Editing a minibinder against a DinB family protein

The starting design was a 91-residue minibinder, modelled with its fourth and fifth helices and its C-terminal tail lying against a DinB family protein from Paenibacillaceae. All structures and outcomes here were computed, and none was checked at the bench.

Target sequence: MNEEQVFEQFRMWRSWTIDLVESLDEALLDDIPTGFSNNIRWNIGHILVGWDHAVFTNIQKDRQLSLQYHTMFPRGSMPSLWVETPPSLIELRNSLSKQQDDIVDATRGQLDRRLVEPFLHMNTIGEIMLFQLSHEALHAGVITGIRRCLV

Starting binder sequence: GILDERDRIEDDPEDQAIGQRGFAEVTGVSDPIALIDSLDDEEAERAFAAVMEALRVLKEKGEAGEMSSEDRALLRYAKKLILRYGDRLPF

Backbone model:
Amino acid sequence: MNEEQVFEQFRMWRSWTIDLVESLDEALLDDIPTGFSNNIRWNIGHILVGWDHAVFTNIQKDRQLSLQYHTMFPRGSMPSLWVETPPSLIELRNSLSKQQDDIVDATRGQLDRRLVEPFLHMNTIGEIMLFQLSHEALHAGVITGIRRCLV
Amino acid sequence: GILDERDRIEDDPEDQAIGQRGFAEVTGVSDPIALIDSLDDEEAERAFAAVMEALRVLKEKGEAGEMSSEDRALLRYAKKLILRYGDRLPF
Repeated sequence: MNEEQVFEQFRMWRSWTIDLVESLDEALLDDIPTGFSNNIRWNIGHILVGWDHAVFTNIQKDRQLSLQYHTMFPRGSMPSLWVETPPSLIELRNSLSKQQDDIVDATRGQLDRRLVEPFLHMNTIGEIMLFQLSHEALHAGVITGIRRCLV
Repeated sequence: GILDERDRIEDDPEDQAIGQRGFAEVTGVSDPIALIDSLDDEEAERAFAAVMEALRVLKEKGEAGEMSSEDRALLRYAKKLILRYGDRLPF
């Protein structure tokens, strides 16, 4: 697996996610359009927690995001059940930027390293990172879709 | 962050016992950890559905201004279950 190409793709997609998030107004983050079960804030947090779990919790057994992210934004959660105040737009944006550098630093030279526990048909760090790239793009697309429903 | 009580992992056995008792009372599930650790995905999904039910009850109590200390122990217990379940599904 070509590490430089993976990192170039990751930095590009994350930069576009950050640009999208920087274009948002805090007031739009919590609306749930008809037909959706989540909102923009959830989708930003879900991108962050998916990467944190994949790279830090799974590989290093040491999450980098606060517990709040892992309890409010995992698969199967939804904003309608949030008991606590979620992270602000500013915090989410700053977390996206910090995570971009942290992931590259943590995975450099490691992409061919085997996972402790294979997930689906993924056996290496590089393979799970390729999955997370598509997962990020999917949820960035959902953010765009929700935004168009609100304006 | 370190200043947010909601970010703390509770290690106090008494607090955990209170939370577990509340979980069983609300959901009818007495050993959700065993279900989450099960090789049977349907059992683990049942445990997670019970966690979501507990959160629904706590949200209603919070909106009504009726959260007790026992309800806060339940919330902390539910958070532990969410984290444990999350180790099965990385996204």

Helix 4 followed the target from G76 to W82, with binder residues M52, R56 and K59 gathered around the target's L81. Helix 5 rested on the target helix bearing L67, H70 and T71, and its K79 formed a salt bridge with target E84. The tail set P90 and F91 against target F119, while the binder's N-terminal region added contacts near target Q68 and E84. Each round edited the working design, meaning the best binder so far, and edits were carried forward only when the variant improved on it.

1. The first round paired L55V with K59E in helix 4. L55 had only grazed target L81 and V83, whereas K59 had leaned on target S80 and L81 and hydrogen-bonded to the W82 backbone. In this variant, predicted recognition of the target was far poorer than in the starting design, and no reliable pose emerged. Glutamate cannot donate a hydrogen bond as lysine does, and valine is a weaker helix former than leucine, so either edit could have hurt.

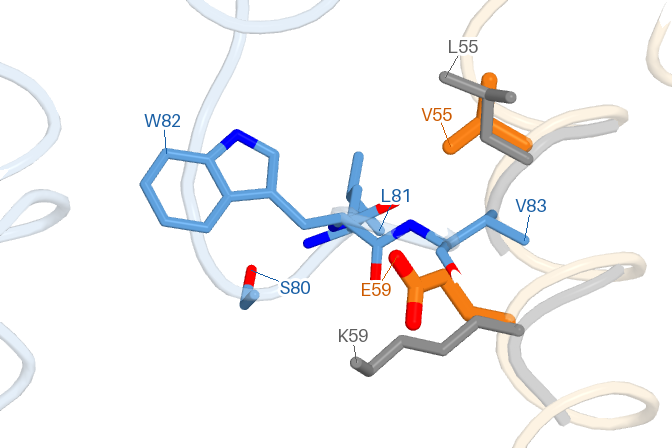
K59E and L55V beside target S80, L81, W82 and V83, with old side chains gray, new ones orange and target residues blue. Each close-up shows one of several predicted models, with close polar atoms joined by dashes; the text goes by what most predictions agree on, which may be fewer bonds.

2. Next came L58G and F91I. L58 had brushed target V83, and F91 had nestled against target F119 and F131. Introducing the pair brought a steep decline in predicted binding, and the binder could not be placed with confidence. Glycine may have loosened helix 4, while the branched isoleucine may have fitted poorly between the target's aromatic rings.

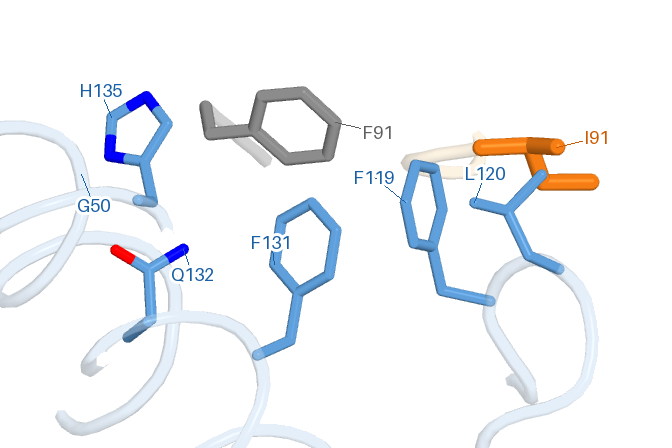
F91I among target F119, F131, Q132 and H135.

3. I82Q and G86Y both fell in helix 5. I82 had lightly touched target H70, T71 and P74, and the G86 backbone had hydrogen-bonded to target H53. Together they amounted to a large downgrade in modelled binding. With no trustworthy pose, I could only suspect that tyrosine needed more room than glycine had left, or that position 82 preferred a nonpolar side chain.

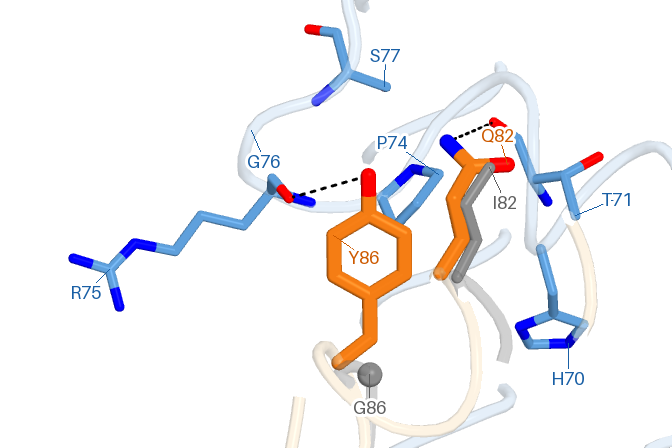
G86Y and I82Q near target H70, T71, P74 and R75.

4. I82T was combined with L83R. Beside the lightly engaged I82, the binder's L83 had sat against target L67, H70 and T71. This binder was predicted to underperform the working design badly, and it had no dependable pose. Exchanging two adjacent hydrophobic side chains for polar ones probably spoiled the face that helix 5 presented.

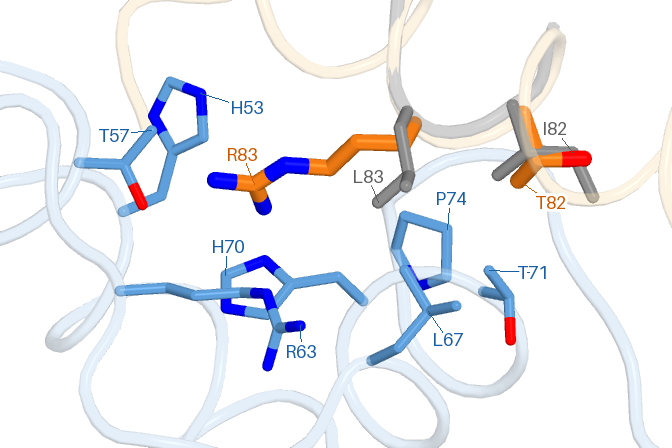
L83R and I82T with target R63, L67, H70 and T71.

5. K59H and P90V replaced the lysine bonded to the target's W82 backbone and the proline resting on target F119. Computed recognition was far poorer than in the working design, with the binder's placement uncertain. Histidine has less reach than lysine, and valine lacks the ring that restrains proline's backbone, so either the helix contact or the tail's shape may have suffered.

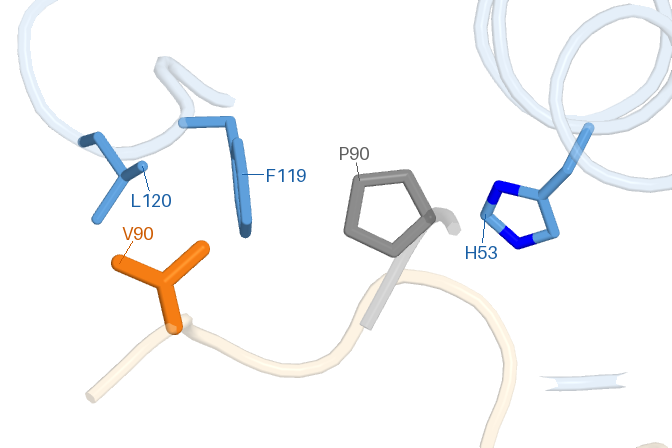
P90V near target H53, F119 and L120.

6. G62L came with L83Y. G62 in helix 4 had made no lasting contact, while L83 had covered target L67, H70 and T71. Introducing both gave an improvement in predicted binding, and this became the working design. L62 now met target V83, and binder K59 moved its packing from target S80 to V83. The new Y83 lay against target R63, L67 and H70. Both larger side chains plausibly buried more surface, though their contributions could not be separated.

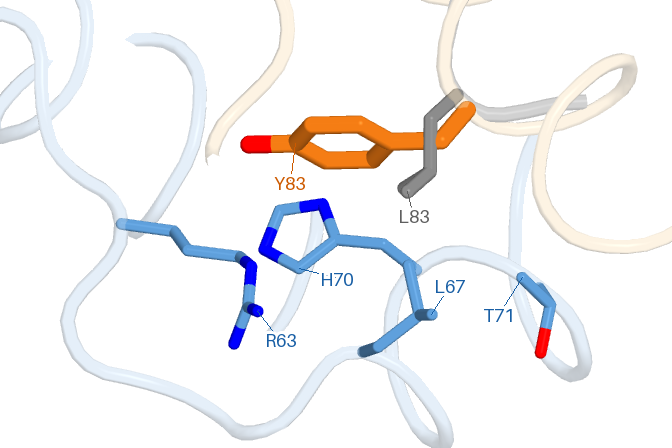
L83Y against target R63, L67, H70 and T71.

7. L75A and F91M changed a leucine that touched target V83 and the phenylalanine against target F119 and F131. The pair was roughly neutral for predicted binding and was not kept. Binder positions 59, 62 and 75 lost their packing with target V83, but binder I2 and L3 formed backbone hydrogen bonds to it. M91 met target R75 and H135 and bonded to R75 backbone to backbone. The gains may simply have offset the losses.

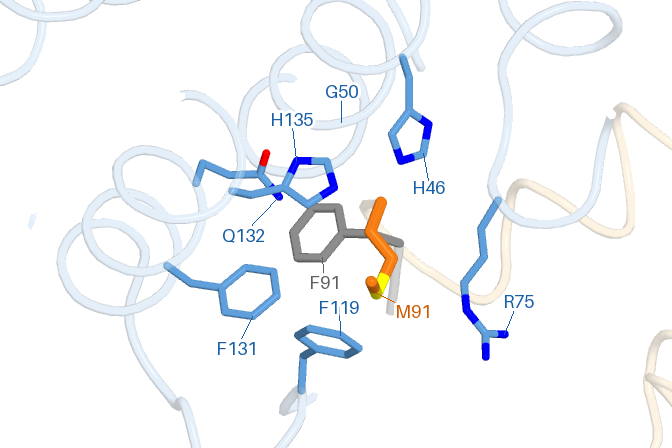
F91M among target R75, F119, F131 and H135.

8. R6Q was tried with K59H. By now R6 had no persistent target contact, while K59 held the target's W82 backbone and V83. The resulting binder underperformed the working design in the predictions. Q6 stayed unengaged, and H59 bonded to the target backbone at S80 and W82 but no longer lay against V83. This suggested that hydrogen bonding alone did not replace the packing of a long side chain.

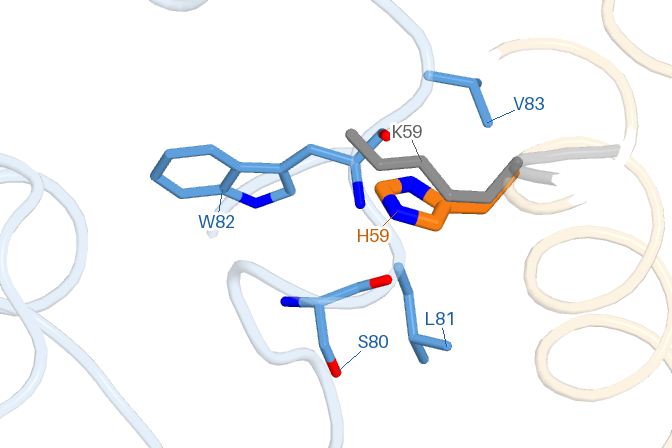
K59H beside target S80, L81, W82 and V83.

9. K79L and P90F followed. K79 had stretched across target L67 and T71 to its salt bridge with E84, and P90 had rested on target F119. Predicted recognition was much poorer in this variant, and no convincing pose was found. Leucine could not preserve the charge pair, and phenylalanine may have made the tail both bulkier and less constrained.

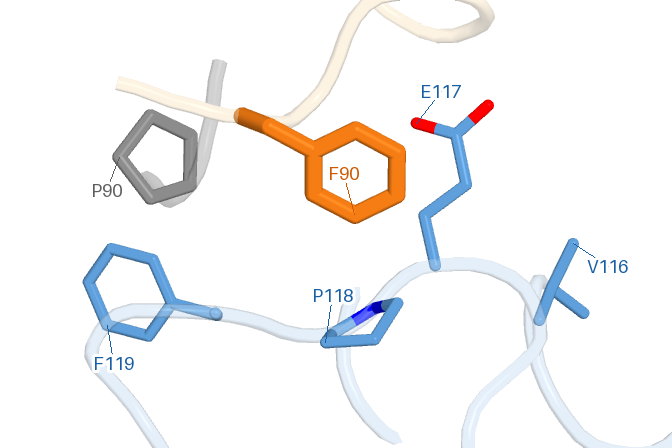
P90F near target V116, E117, P118 and F119.

10. L55K and Y83T altered a leucine at the edge of target L81 and V83 and the tyrosine spanning target R63, L67 and H70. Making both edits produced a sharp fall in modelled binding and left the pose unresolved. Threonine was probably too small to cover the tyrosine's patch, and lysine may have been unwelcome in nonpolar surroundings.

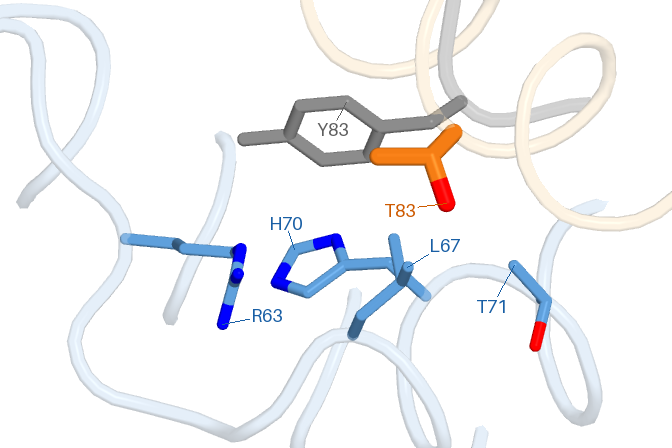
Y83T with target R63, L67, H70 and T71.

11. L55V returned alongside K59R. L55 had skimmed target L81 and V83, and K59 had engaged target W82 and V83. The combination was a large downgrade to predicted binding. Yet V55 kept the same faint contacts, R59 retained lysine's partners and added a bond to the target's S80 backbone, and binder L89 reached target F119. The contacts did not explain the loss. Valine may have disturbed helix 4 itself, although that edit was not tested alone.

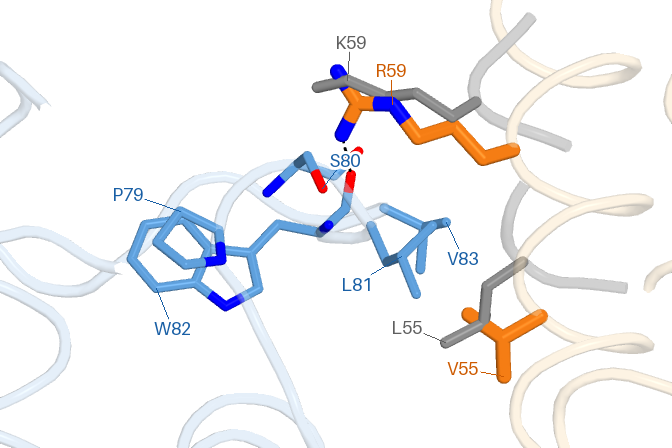
K59R and L55V along the target from P79 to V83.

12. K79H and Y83K replaced the partner of target E84 and the ring lying on target R63, L67 and H70. This binder was predicted to fall far short of the working design. H79 touched only target T71, and K83 scarcely reached target H70. The pose shifted, taking binder R56 off target L81 and breaking the bond from K59 to target W82. Weakening the contacts of helix 5 apparently displaced helix 4 as well.

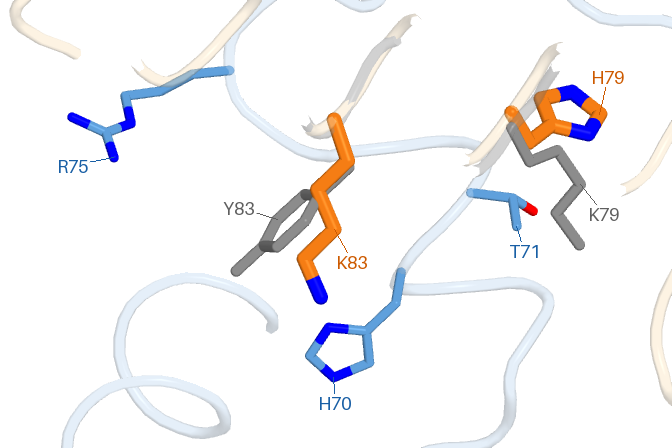
Y83K and K79H near target H70, T71 and R75.

13. R56L was paired with I82W. R56 had lain against target L81, and I82 against target T71. In this variant, computed recognition was far weaker than in the working design, with no credible pose. Tryptophan may have been too bulky for the space between the helices, and leucine may have lacked the reach or polar tip that suited position 56.

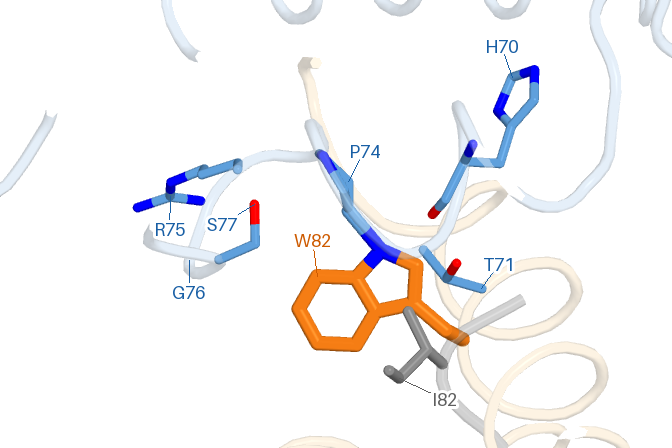
I82W near target H70, T71, P74 and R75.

14. K79D and Y83L changed the lysine paired with target E84 and returned the tyrosine on target R63, L67 and H70 to leucine. Introducing them caused a large decline in predicted binding, and the placement became unreliable. Leucine had supported a pose in the starting design, so I suspected that repulsion between aspartate and target E84 compounded the loss of the ring.

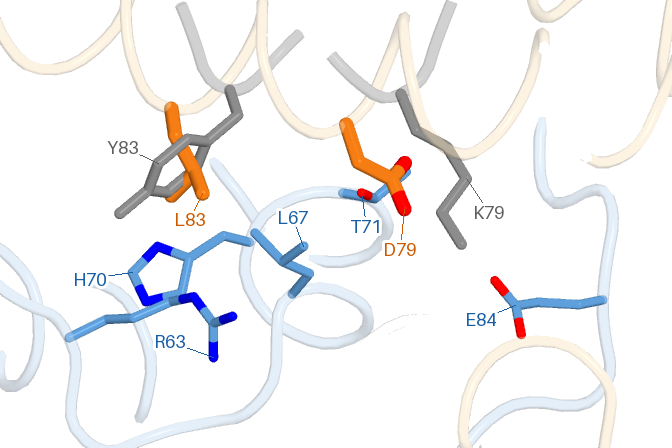
Y83L and K79D with target R63, L67, H70, T71 and E84.

15. D15F and L89M lay far apart in sequence. D15 in helix 2 had no regular target partner, and L89 in the tail had leaned on target R75. The pair proved an upgrade to predicted binding and was carried forward. F15 made no stable target contact either, and M89 only grazed R75, so the interface offered no explanation. An effect on the binder's own fold was possible.

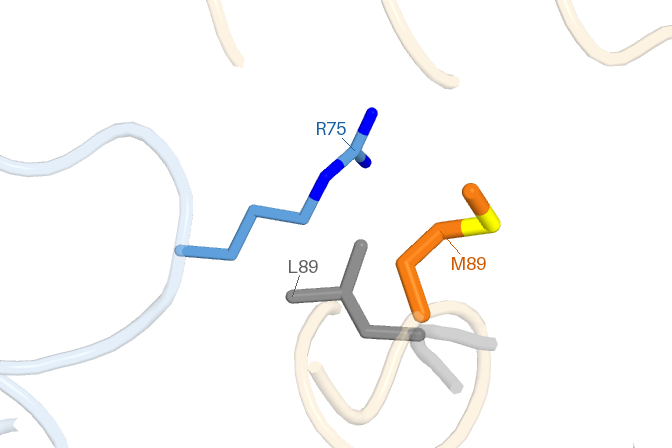
L89M beside target R75.

16. V51A was combined with K59R. V51 had made no consistent target contact, while K59 had bonded to the target's W82 backbone and touched V83. This binder was predicted to outbind the working design and replaced it. R59 kept both interactions. Binder M52, L55 and Y83 gained packing on target S77, T71 and H53, respectively, although K79 packed less against target E84 and Y83 gave up hydrogen bonds in the target's D62–R63 loop. The smaller alanine may have let the helices settle differently. Arginine was evidently acceptable here, which deepened my suspicion of L55V in round 11.

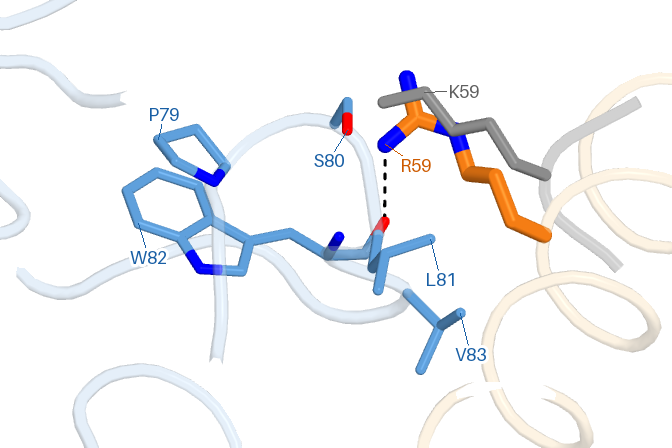
K59R alongside target S80, L81, W82 and V83.

17. R6N and L58Q involved little direct contact, since R6 had no settled partner and L58 only brushed target V83. Predicted recognition was nevertheless far poorer than in the working design. Neither new residue engaged the target steadily. Binder F48, M52 and L55 lost their respective contacts with target G76, L81 and T71, despite gains elsewhere such as a salt bridge from binder D87 to target R63. Losses along helix 4 suggested that L58 had helped hold it in position.

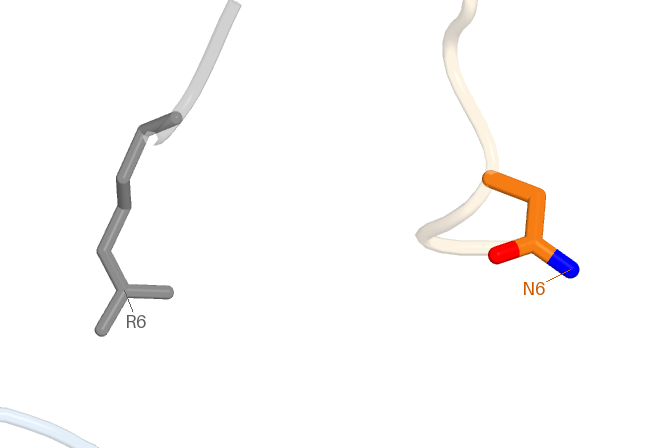
R6N, with no target residue close enough to be drawn.

18. Y83T was tried with G86Q. Y83 had contacted target H53, R63, L67 and H70 and hydrogen-bonded to T57 and the R63 backbone, while G86 just reached target H53. Making these edits lowered predicted binding, so they were dropped. T83 retained target R63 and L67, and Q86 bonded to target H70, touched P74 and used its backbone to bond to H53. Binder D87 gained a salt bridge to target R63 but lost its bond to H53, and binder P90 lost its bond to target Q132. The new polar contacts probably could not make up for the tyrosine's broad coverage.

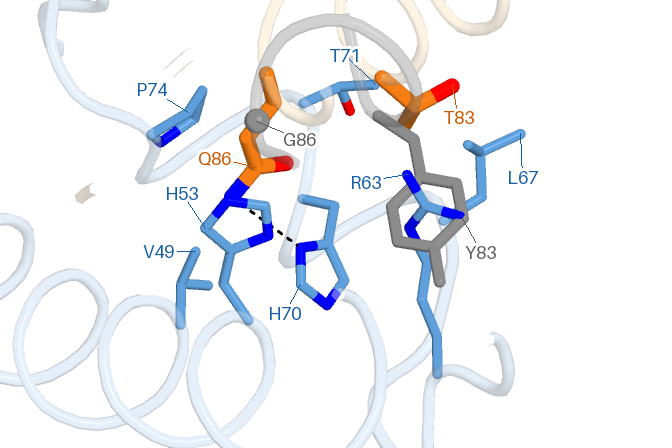
Y83T and G86Q among target H53, R63, L67, H70 and P74.

The best design overall came from round 16 and carried D15F, V51A, K59R, G62L, L83Y and L89M. It was predicted to bind far better than the starting design, with a confidently modelled interface.

Final binder sequence: GILDERDRIEDDPEFQAIGQRGFAEVTGVSDPIALIDSLDDEEAERAFAAAMEALRVLREKLEAGEMSSEDRALLRYAKKLIYRYGDRMPF

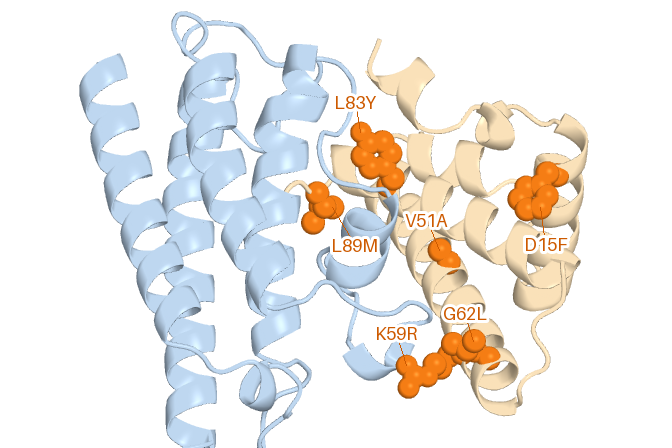
The whole final complex, with the target pale blue, the binder pale orange and side chains that differ from the start as orange spheres.

For this target, the predictions favored a binder that engaged three areas together. On helix 5, they favored tyrosine at 83, spanning target H53, R63, L67 and H70 and bonding to T57, and lysine at 79, crossing target L67 and T71 to pair with E84. A moderately sized hydrophobic residue at 82 met target T71 and P74. On helix 4, they favored a long, positively charged hydrogen-bond donor at 59 for the target's W82 backbone, with binder M52 and R56 on target L81. Binder L62 shared target V83 with L75 from helix 5. In the tail, they favored proline at 90 and phenylalanine at 91 around target F119 and F131, although methionine at 91 was tolerated alongside L75A.

Because edits always came in pairs, the warnings about individual positions remained inferences. The predictions disfavored variants that removed the positive charge at 59 or 79, put threonine or a basic residue at 83, made 82 polar or very bulky, enlarged G86 or replaced P90. They also favored keeping the binder's L55 and L58: these leucines made only modest contact with the target, yet every variant that changed either was predicted to bind far worse.